# Mutations in a minibinder against a COQ10 START domain protein

The target is a coenzyme Q-binding protein COQ10 START domain-containing protein from a Chromatiales bacterium. The site is a largely nonpolar surface assembled from loop, strand and helix residues, and a 65-residue minibinder meets it with its third and fourth helices. All structures here are models, so every effect on binding is a prediction and not a measurement.

Target sequence: MIAGIVAFCPVQSAEIASLDVDYREGRVYISADILIAAPRADVFKALSDYDQFSELSERYVESRFVEPADGAPRIYTEVEGCILFFCRNVKRHARLELDEPERIVAIAEPENSDLEYGREEWLLKSVPAGTQLLYTHVMDPDFWVPPVIGIWAIRRVLSRDALSAAWRLEKMALRVDVGNTGSMEQAGER

Starting binder sequence: NRDRRDRLLDDLDEDSLRDFLEDLGFSDEQIEDIIQFFRRMRDQGASEEQLERFLDMVDELAEEQ

Here is the predicted structure of the unmutated complex.
Amino acid sequence: MIAGIVAFCPVQSAEIASLDVDYREGRVYISADILIAAPRADVFKALSDYDQFSELSERYVESRFVEPADGAPRIYTEVEGCILFFCRNVKRHARLELDEPERIVAIAEPENSDLEYGREEWLLKSVPAGTQLLYTHVMDPDFWVPPVIGIWAIRRVLSRDALSAAWRLEKMALRVDVGNTGSMEQAGER
Amino acid sequence: NRDRRDRLLDDLDEDSLRDFLEDLGFSDEQIEDIIQFFRRMRDQGASEEQLERFLDMVDELAEEQ
């Protein structure tokens, strides 16, 4: 008996189950429930690699590790936010709290950030289809965010771009799983 | 709202914009937020095209309420 060999590329099936943006008492609240079709350990490694994090979205101007402090990893991120024609780069230095493979927390350092407060959390759960990501980000910007226009703008951008970002994360996670250096050309095409 | 927008675009100032926002049903707090953004646009010399996009955004905000 000769078994037919059919090579299939894995079906990429990242999904956004929910995405919410709210504004209360000067703070922006973002939450999302995301499905990534990749193993949790691989998703964690991809999501915690802040030197490559800007590949997830063109809105990341910069993302990198910086000098650790008090035994904790630290990062710098810079994200461009625009309302119509008015753009601002939001700069953040943050301390990471990593609980591999299930949780990543970034806590903004207000003296070195455009935030008076910032807590970004990724919670990762293994599920039959891959990994469920529960994302939250609470921000208190040190600059004025128009409560109506600003939240509408944030929600619009996130709703437009979230699936593409989830897809890119899924592909990054599958690259980590394979451990193949040839994947760089494939990633650059996305 | 298109006819009202076209008249507003021709004669846009804070008072006319405020009246427009009130008719769309925005709260006083929302109106002040939108007016403050409009001021920044005008202070930076916003073009007629940019003001039109601004009014498009306002209409979308009103529909989402």

Mutations are always in the binder. Each variant is built on, and compared with, the working design, meaning the best one so far.

## Q30E/E60S/L61W

In the starting design, Gln30 rests against the target's Val148, Glu60 forms a salt bridge with its Arg156, and Leu61 lies on its Trp152. Mutating them together is predicted to be damaging, and no reliable binding mode emerges. The lost charge pair and the bulk of tryptophan are both possible causes.

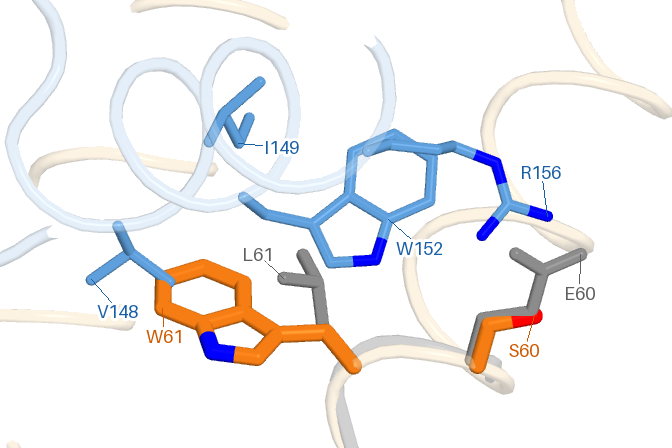
L61W and E60S overlaid on the earlier pose near target Trp152 and Arg156, with old side chains gray, new ones orange and target residues blue. The close-ups each come from a single predicted structure, whose polar contacts are dashed; the discussion ignores those that don't recur across predictions.

## D33S/E60F/E64L

Binder Asp33 touches target Pro146, Pro147 and Val148 and hydrogen-bonds to the backbone of Val148 and Ile149. Glu60 pairs with the target's Arg156, and Glu64 hydrogen-bonds to its Trp152. Predicted affinity falls, and the variant cannot be placed with confidence. Removing these carboxylates may sacrifice polar anchors without adequate replacement.

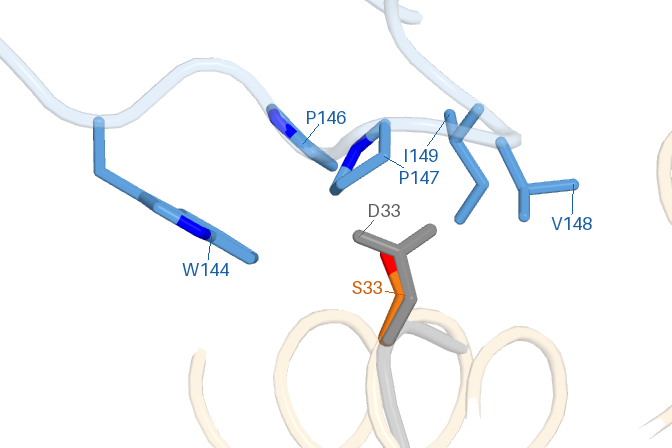
D33S overlaid on the earlier pose beside target Pro146 to Ile149.

## M41E/E60Y/L61G/E64Y

Met41 contacts the target's Phe86, while binder positions 60, 61 and 64 engage its Trp152 and Arg156. This combination is expected to reduce affinity, and its position on the target is uncertain. Glutamate is a poor partner for an aromatic face, and glycine tends to weaken helices, so either could contribute.

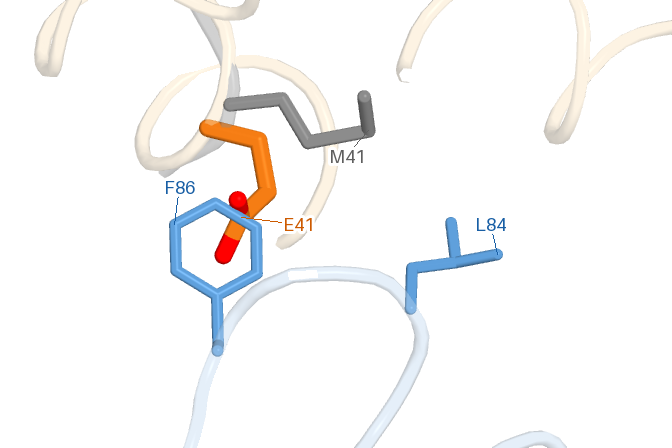
M41E overlaid on the earlier pose near target Leu84 and Phe86.

## I34F/R40I

On helix 3, Ile34 meets the target's Ile149 and Arg40 lies along its Trp144. The pair is predicted to be advantageous and enters the working design. Phe34 retains the target's Ile149, while Ile40 reaches both its Trp144 and its Phe86. A compact hydrocarbon plausibly suits these rings better than flexible, charged arginine, although neither mutation is tested alone.

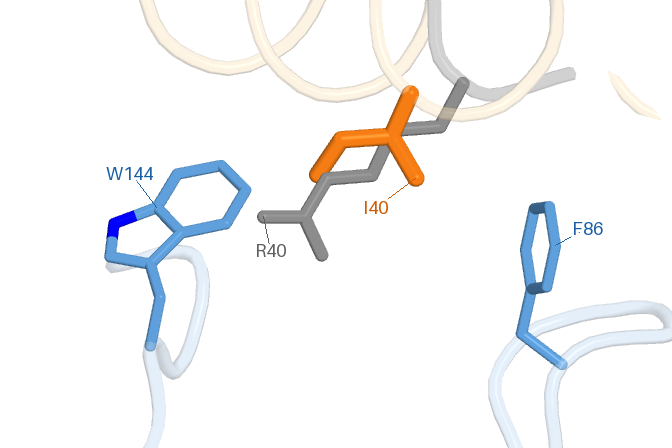
R40I with target Phe86 and Trp144.

## F34W/E64V

Binder Phe34 contacts target Ile149, and Glu64 now has both a hydrogen bond to target Trp152 and a salt bridge to Arg156. Predicted affinity falls sharply, leaving no dependable model of the complex. The indole may be too large, or the loss of the glutamate's polar bonds too costly.

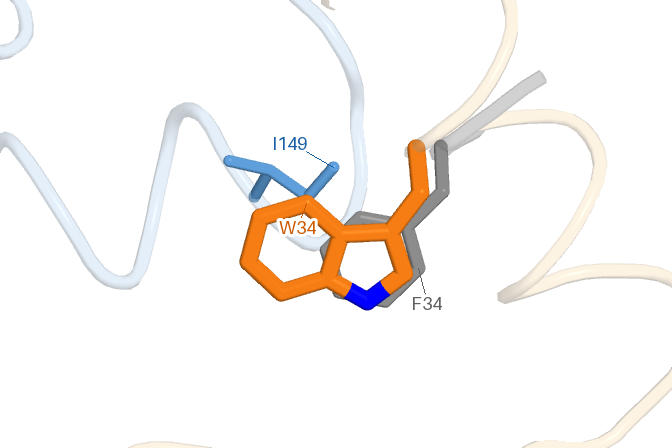
F34W beside target Ile149.

## Q30V/D33I/R53A/L61I

On helix 3, Gln30 touches target Val148, and Asp33 contacts target Pro146 and Val148 while bonding to the loop backbone. On helix 4, Arg53 only grazes the target's Leu84 and Phe85, and Leu61 meets its Trp152. The variant is expected to enhance affinity greatly and becomes the working design.

Val30 keeps the target's Val148, Ile33 lies against its Pro147 and Ile149, Ala53 meets its Phe85, and Ile61 spans its Val148 and Trp152. The hydrogen bond to that tryptophan passes from binder Glu64 to Glu60. Nonpolar packing appears to outweigh the lost backbone bonds, perhaps because burying aspartate means stripping away tightly held water. The credit belongs to the whole set.

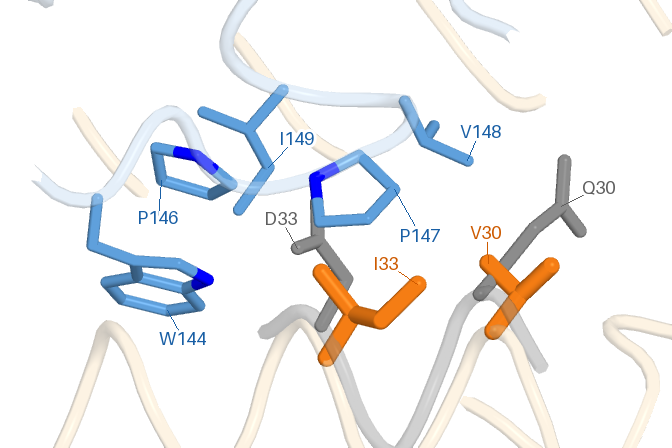
D33I and Q30V against target Trp144 and Pro146 to Ile149.

## I33F/I40L/M57L/I61T

Ile33 contacts the target's Pro147 and Ile149, Ile40 its Trp144, Met57 its Leu84, Ile149 and Trp152, and Ile61 its Val148 and Trp152. The exchange is predicted to be severely damaging, with no trustworthy placement of the binder. Most of these mutations preserve hydrophobicity, which suggests that shape also matters, though threonine adds a hydroxyl to a nonpolar contact.

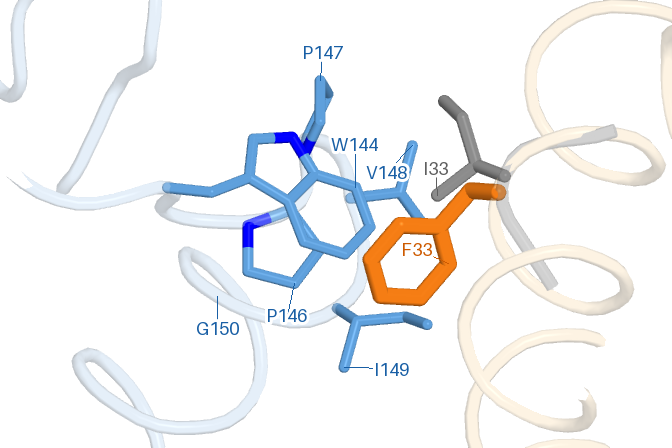
I33F overlaid on the earlier pose beside target Trp144 and Pro146 to Gly150.

## I33Y/Q44F/Q50F

Aromatics replace Ile33, which meets the target's Pro147 and Ile149, and Gln44 and Gln50, which touch its Phe86 and Phe85, respectively. Predicted affinity falls. Phe44 keeps target Phe86, Phe50 spreads across target Leu84 to Phe86, and binder Glu49 reaches target Phe85. Tyr33, however, loses the target's Ile149, a loss that the added packing may not repay.

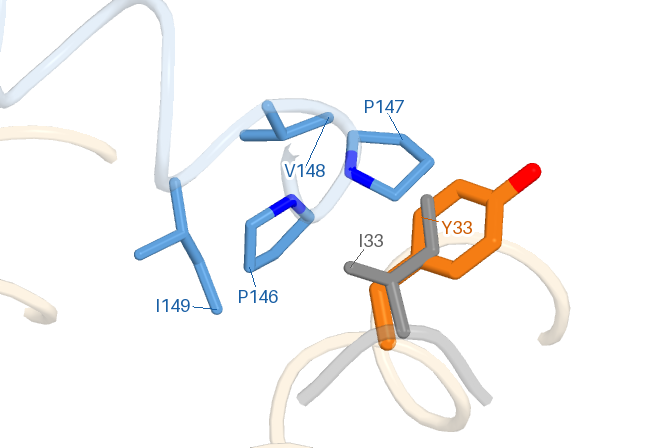
I33Y beside target Pro146 to Ile149.

## Q36V/A53D/I61F

Gln36 lies on the target's Trp144, Ala53 on its Phe85, and Ile61 on its Val148 and Trp152. These mutations are expected to reduce affinity substantially. Val36 and Asp53 keep the same partners, but Phe61 trades target Val148 for Ile149. Helix 3 contacts also rearrange, with Phe37 losing the target's Ile149 and Ile40 its Trp144. The larger ring may disturb the fit, and a carboxylate against target Phe85 is probably unfavorable.

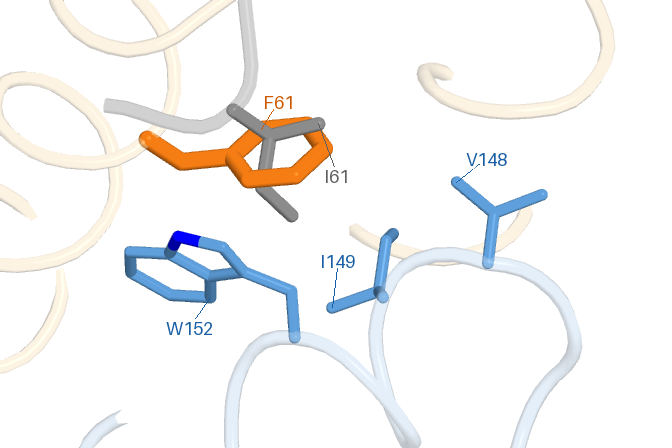
I61F with target Val148, Ile149 and Trp152.

## M57W/I61W

Met57 contacts target Leu84, Ile149 and Trp152, and Ile61, one helical turn away, meets target Val148 and Trp152. Tryptophan at both positions is predicted to be highly damaging, and the binding mode is unresolved. Neighboring indoles probably need more room than this surface offers.

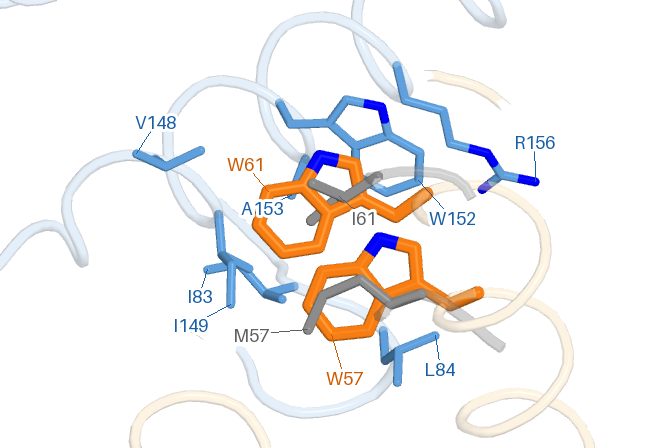
M57W and I61W near target Leu84, Val148, Ile149, Trp152 and Arg156.

## I33V/E60V

Ile33 sits on the target's Pro147 and Ile149, while Glu60 touches and hydrogen-bonds to its Trp152 and pairs with its Arg156. With valine at both, predicted affinity falls. Val33 keeps its partners and adds target Pro146, whereas Val60 retains only the packing against target Trp152. Binder Glu64 takes over the hydrogen bond, but Ala53 and Ile61 lose target Phe85 and Val148, respectively. Giving up the carboxylate at 60 is a plausible cause.

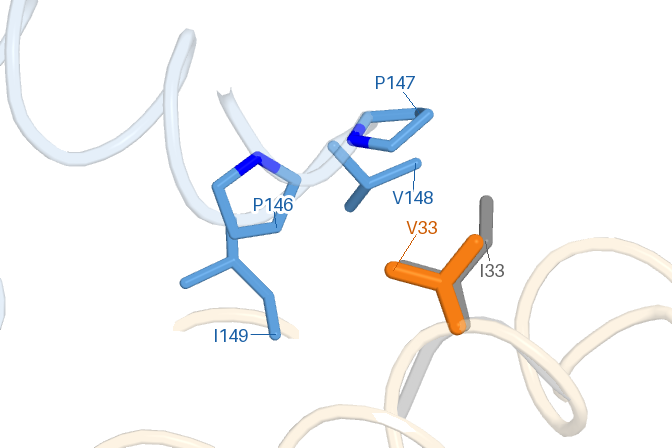
I33V against target Pro146 to Ile149.

## M41F/M57G/E60V

Met41 touches the target's Phe86, Met57 its Leu84, Ile149 and Trp152, and Glu60 its Trp152 and Arg156. A large reduction in affinity is expected, and no convincing pose is found. Glycine removes a central side chain and may loosen helix 4, compounding the loss of the neighboring charge.

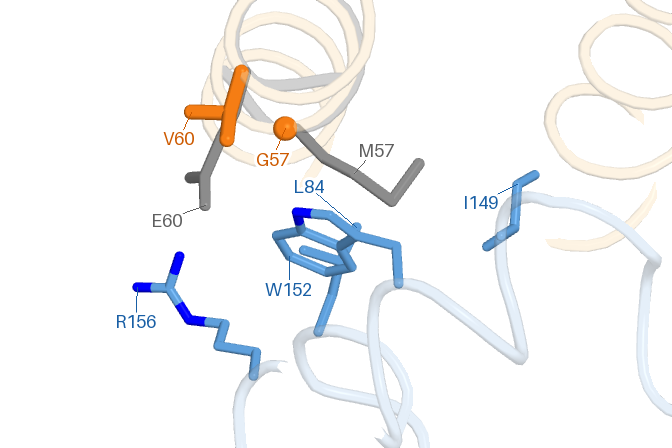
M57G and E60V overlaid on the earlier pose near target Leu84, Ile149, Trp152 and Arg156.

## F34Y/M41I/E64W

Phe34 meets the target's Ile149 and Met41 its Phe86, while Glu64 merely brushes its Trp152. The variant is predicted to be damaging. Tyr34 keeps target Ile149, Ile41 contacts target Phe85 and Phe86, and Trp64 lies against target Trp152 and Arg155, although binder Ala53 loses its contact. These contacts do not readily explain the decline.

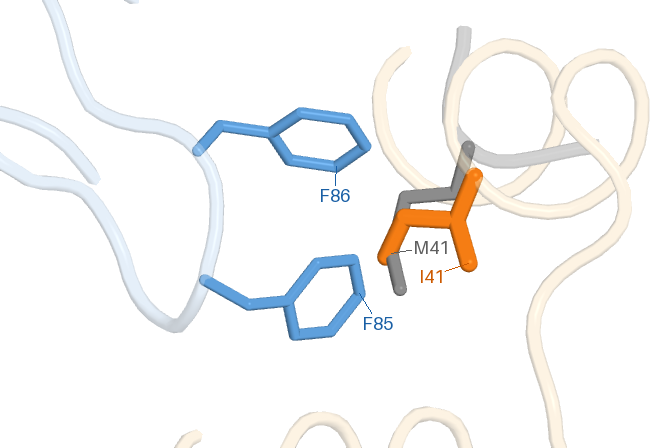
M41I with target Phe85 and Phe86.

## I33W/F37S/Q44N/E64D

Ile33 contacts the target's Pro147 and Ile149, and Phe37 bridges its Ile83, Phe86 and Ile149. Gln44 touches target Phe86, and Glu64 skims target Trp152. Predicted affinity falls steeply. Trp33 reaches the target's Ile83, Trp144, Pro146 and Ile149, and Asp64 bonds to its Trp152, but Ser37 keeps only its Phe86 and Asn44 disengages. Binder Ile40 and Met57 also lose contacts. The tryptophan apparently cannot compensate for the central ring and the disrupted packing around it.

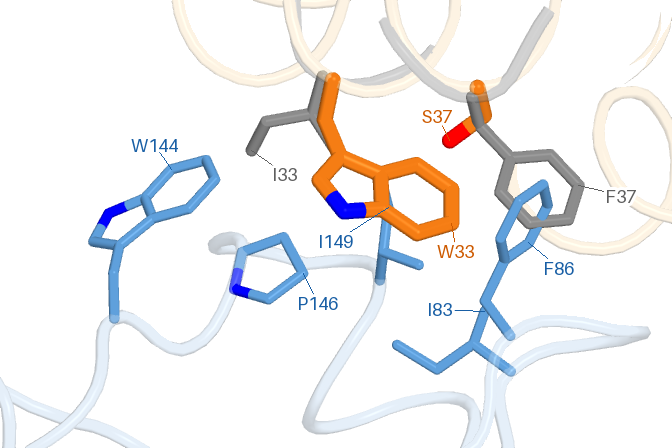
I33W and F37S near target Ile83, Phe86, Trp144, Pro146 and Ile149, with the old binder overlaid on the new pose.

## D13N/M41V/E48R

Met41 contacts the target's Phe86, whereas Asp13, in a binder loop, and Glu48, on helix 4, have no persistent target partner. Predicted affinity rises, and the working design takes all three mutations. Val41 meets target Phe85 and Phe86, Ile40 regains target Phe86 and Ile61 adds target Ile149, while Ala53 loses target Phe85.

Valine may let the helix settle more closely. However, Ile41 reached the same rings in an unfavorable variant, so those contacts alone are no guarantee. Asn13 and Arg48 stay off the interface but make the binder less negative, which could also contribute.

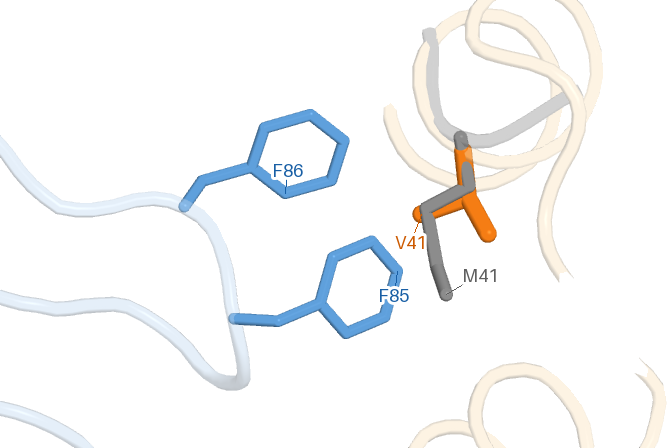
M41V with target Phe85 and Phe86.

## Q44A/E60D/E63A

Gln44 touches the target's Phe86, Glu60 contacts its Trp152 and pairs with its Arg156, and Glu63 has no regular partner. The mutations are predicted to be tolerated, and the working design is unchanged. Ala44 still meets target Phe86, and Asp60 keeps target Trp152 without the salt bridge. Neither the amide at 44 nor that particular bridge seems indispensable here.

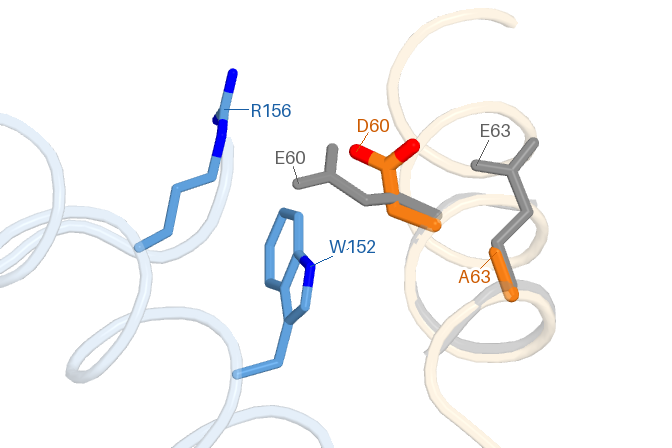
E60D and E63A near target Trp152 and Arg156.

## L51Y/E60D

Binder Leu51 makes no lasting target contact, while Glu60 engages target Trp152 and Arg156. Predicted affinity is essentially unchanged, so the variant is not adopted. Tyr51 remains off the interface, and this time Asp60 preserves both the packing and the salt bridge, suggesting that the shorter acid can serve.

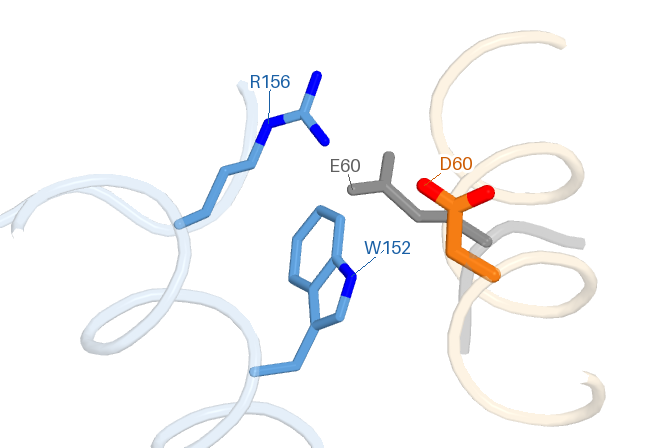
E60D with target Trp152 and Arg156.

## D43A/E60D/E63A

Binder Asp43 and Glu63 lack stable target contacts, unlike Glu60, which meets target Trp152 and Arg156. The combination is expected to be neutral and is not carried forward. Neither alanine engages the target, Asp60 keeps both partners, and binder Glu64 gains a salt bridge to target Arg155. That peripheral pair may add little because water competes for exposed charges.

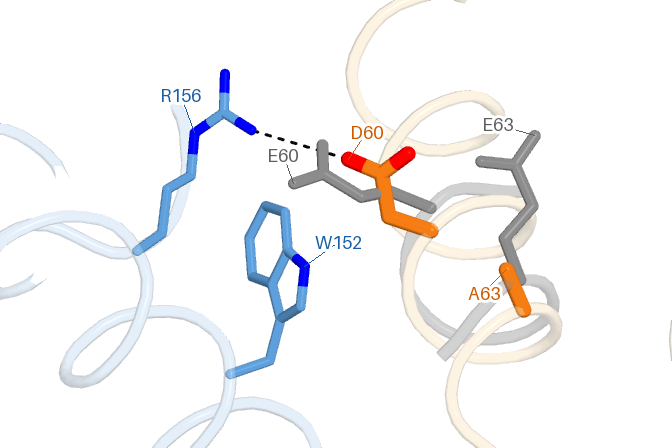
E60D and E63A beside target Trp152 and Arg156.

## The final design

The best design overall carries D13N/Q30V/D33I/I34F/R40I/M41V/E48R/R53A/L61I. Its interface is modeled with confidence, and its predicted affinity is far above that of the start.

Final binder sequence: NRDRRDRLLDDLNEDSLRDFLEDLGFSDEVIEIFIQFFRIVRDQGASREQLEAFLDMVDEIAEEQ

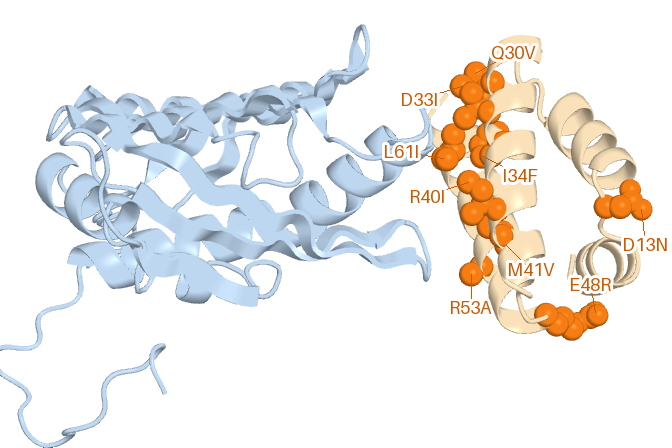
The final complex, with the target pale blue, the binder pale orange and side chains that differ from the start as orange spheres.

## What the predictions favor

The predictions favor a closely fitted nonpolar face. On binder helix 3, branched aliphatics at 30 and 33 cover the target's Pro147 to Ile149, and those at 40 and 41 meet its Phe85, Phe86 and Trp144. Phenylalanine suits 34 and 37, both against target Ile149, with 37 also reaching target Ile83 and Phe86. On helix 4, Phe54 covers target Leu84, while Met57 and Ile61 share target Ile149 and Trp152. Either acid serves at binder position 60, near target Arg156, and every variant without one there fares worse.

Because the mutations come in groups, individual preferences remain inferences. The models argue against aromatics at 33 and 61, tryptophan at 34 and 57, glycine in helix 4, serine at 37, and acids at 41 or 53 facing the target's phenylalanines. Extra contacts from larger side chains do not by themselves raise predicted affinity, and this surface appears to reward moderate size and matching shape.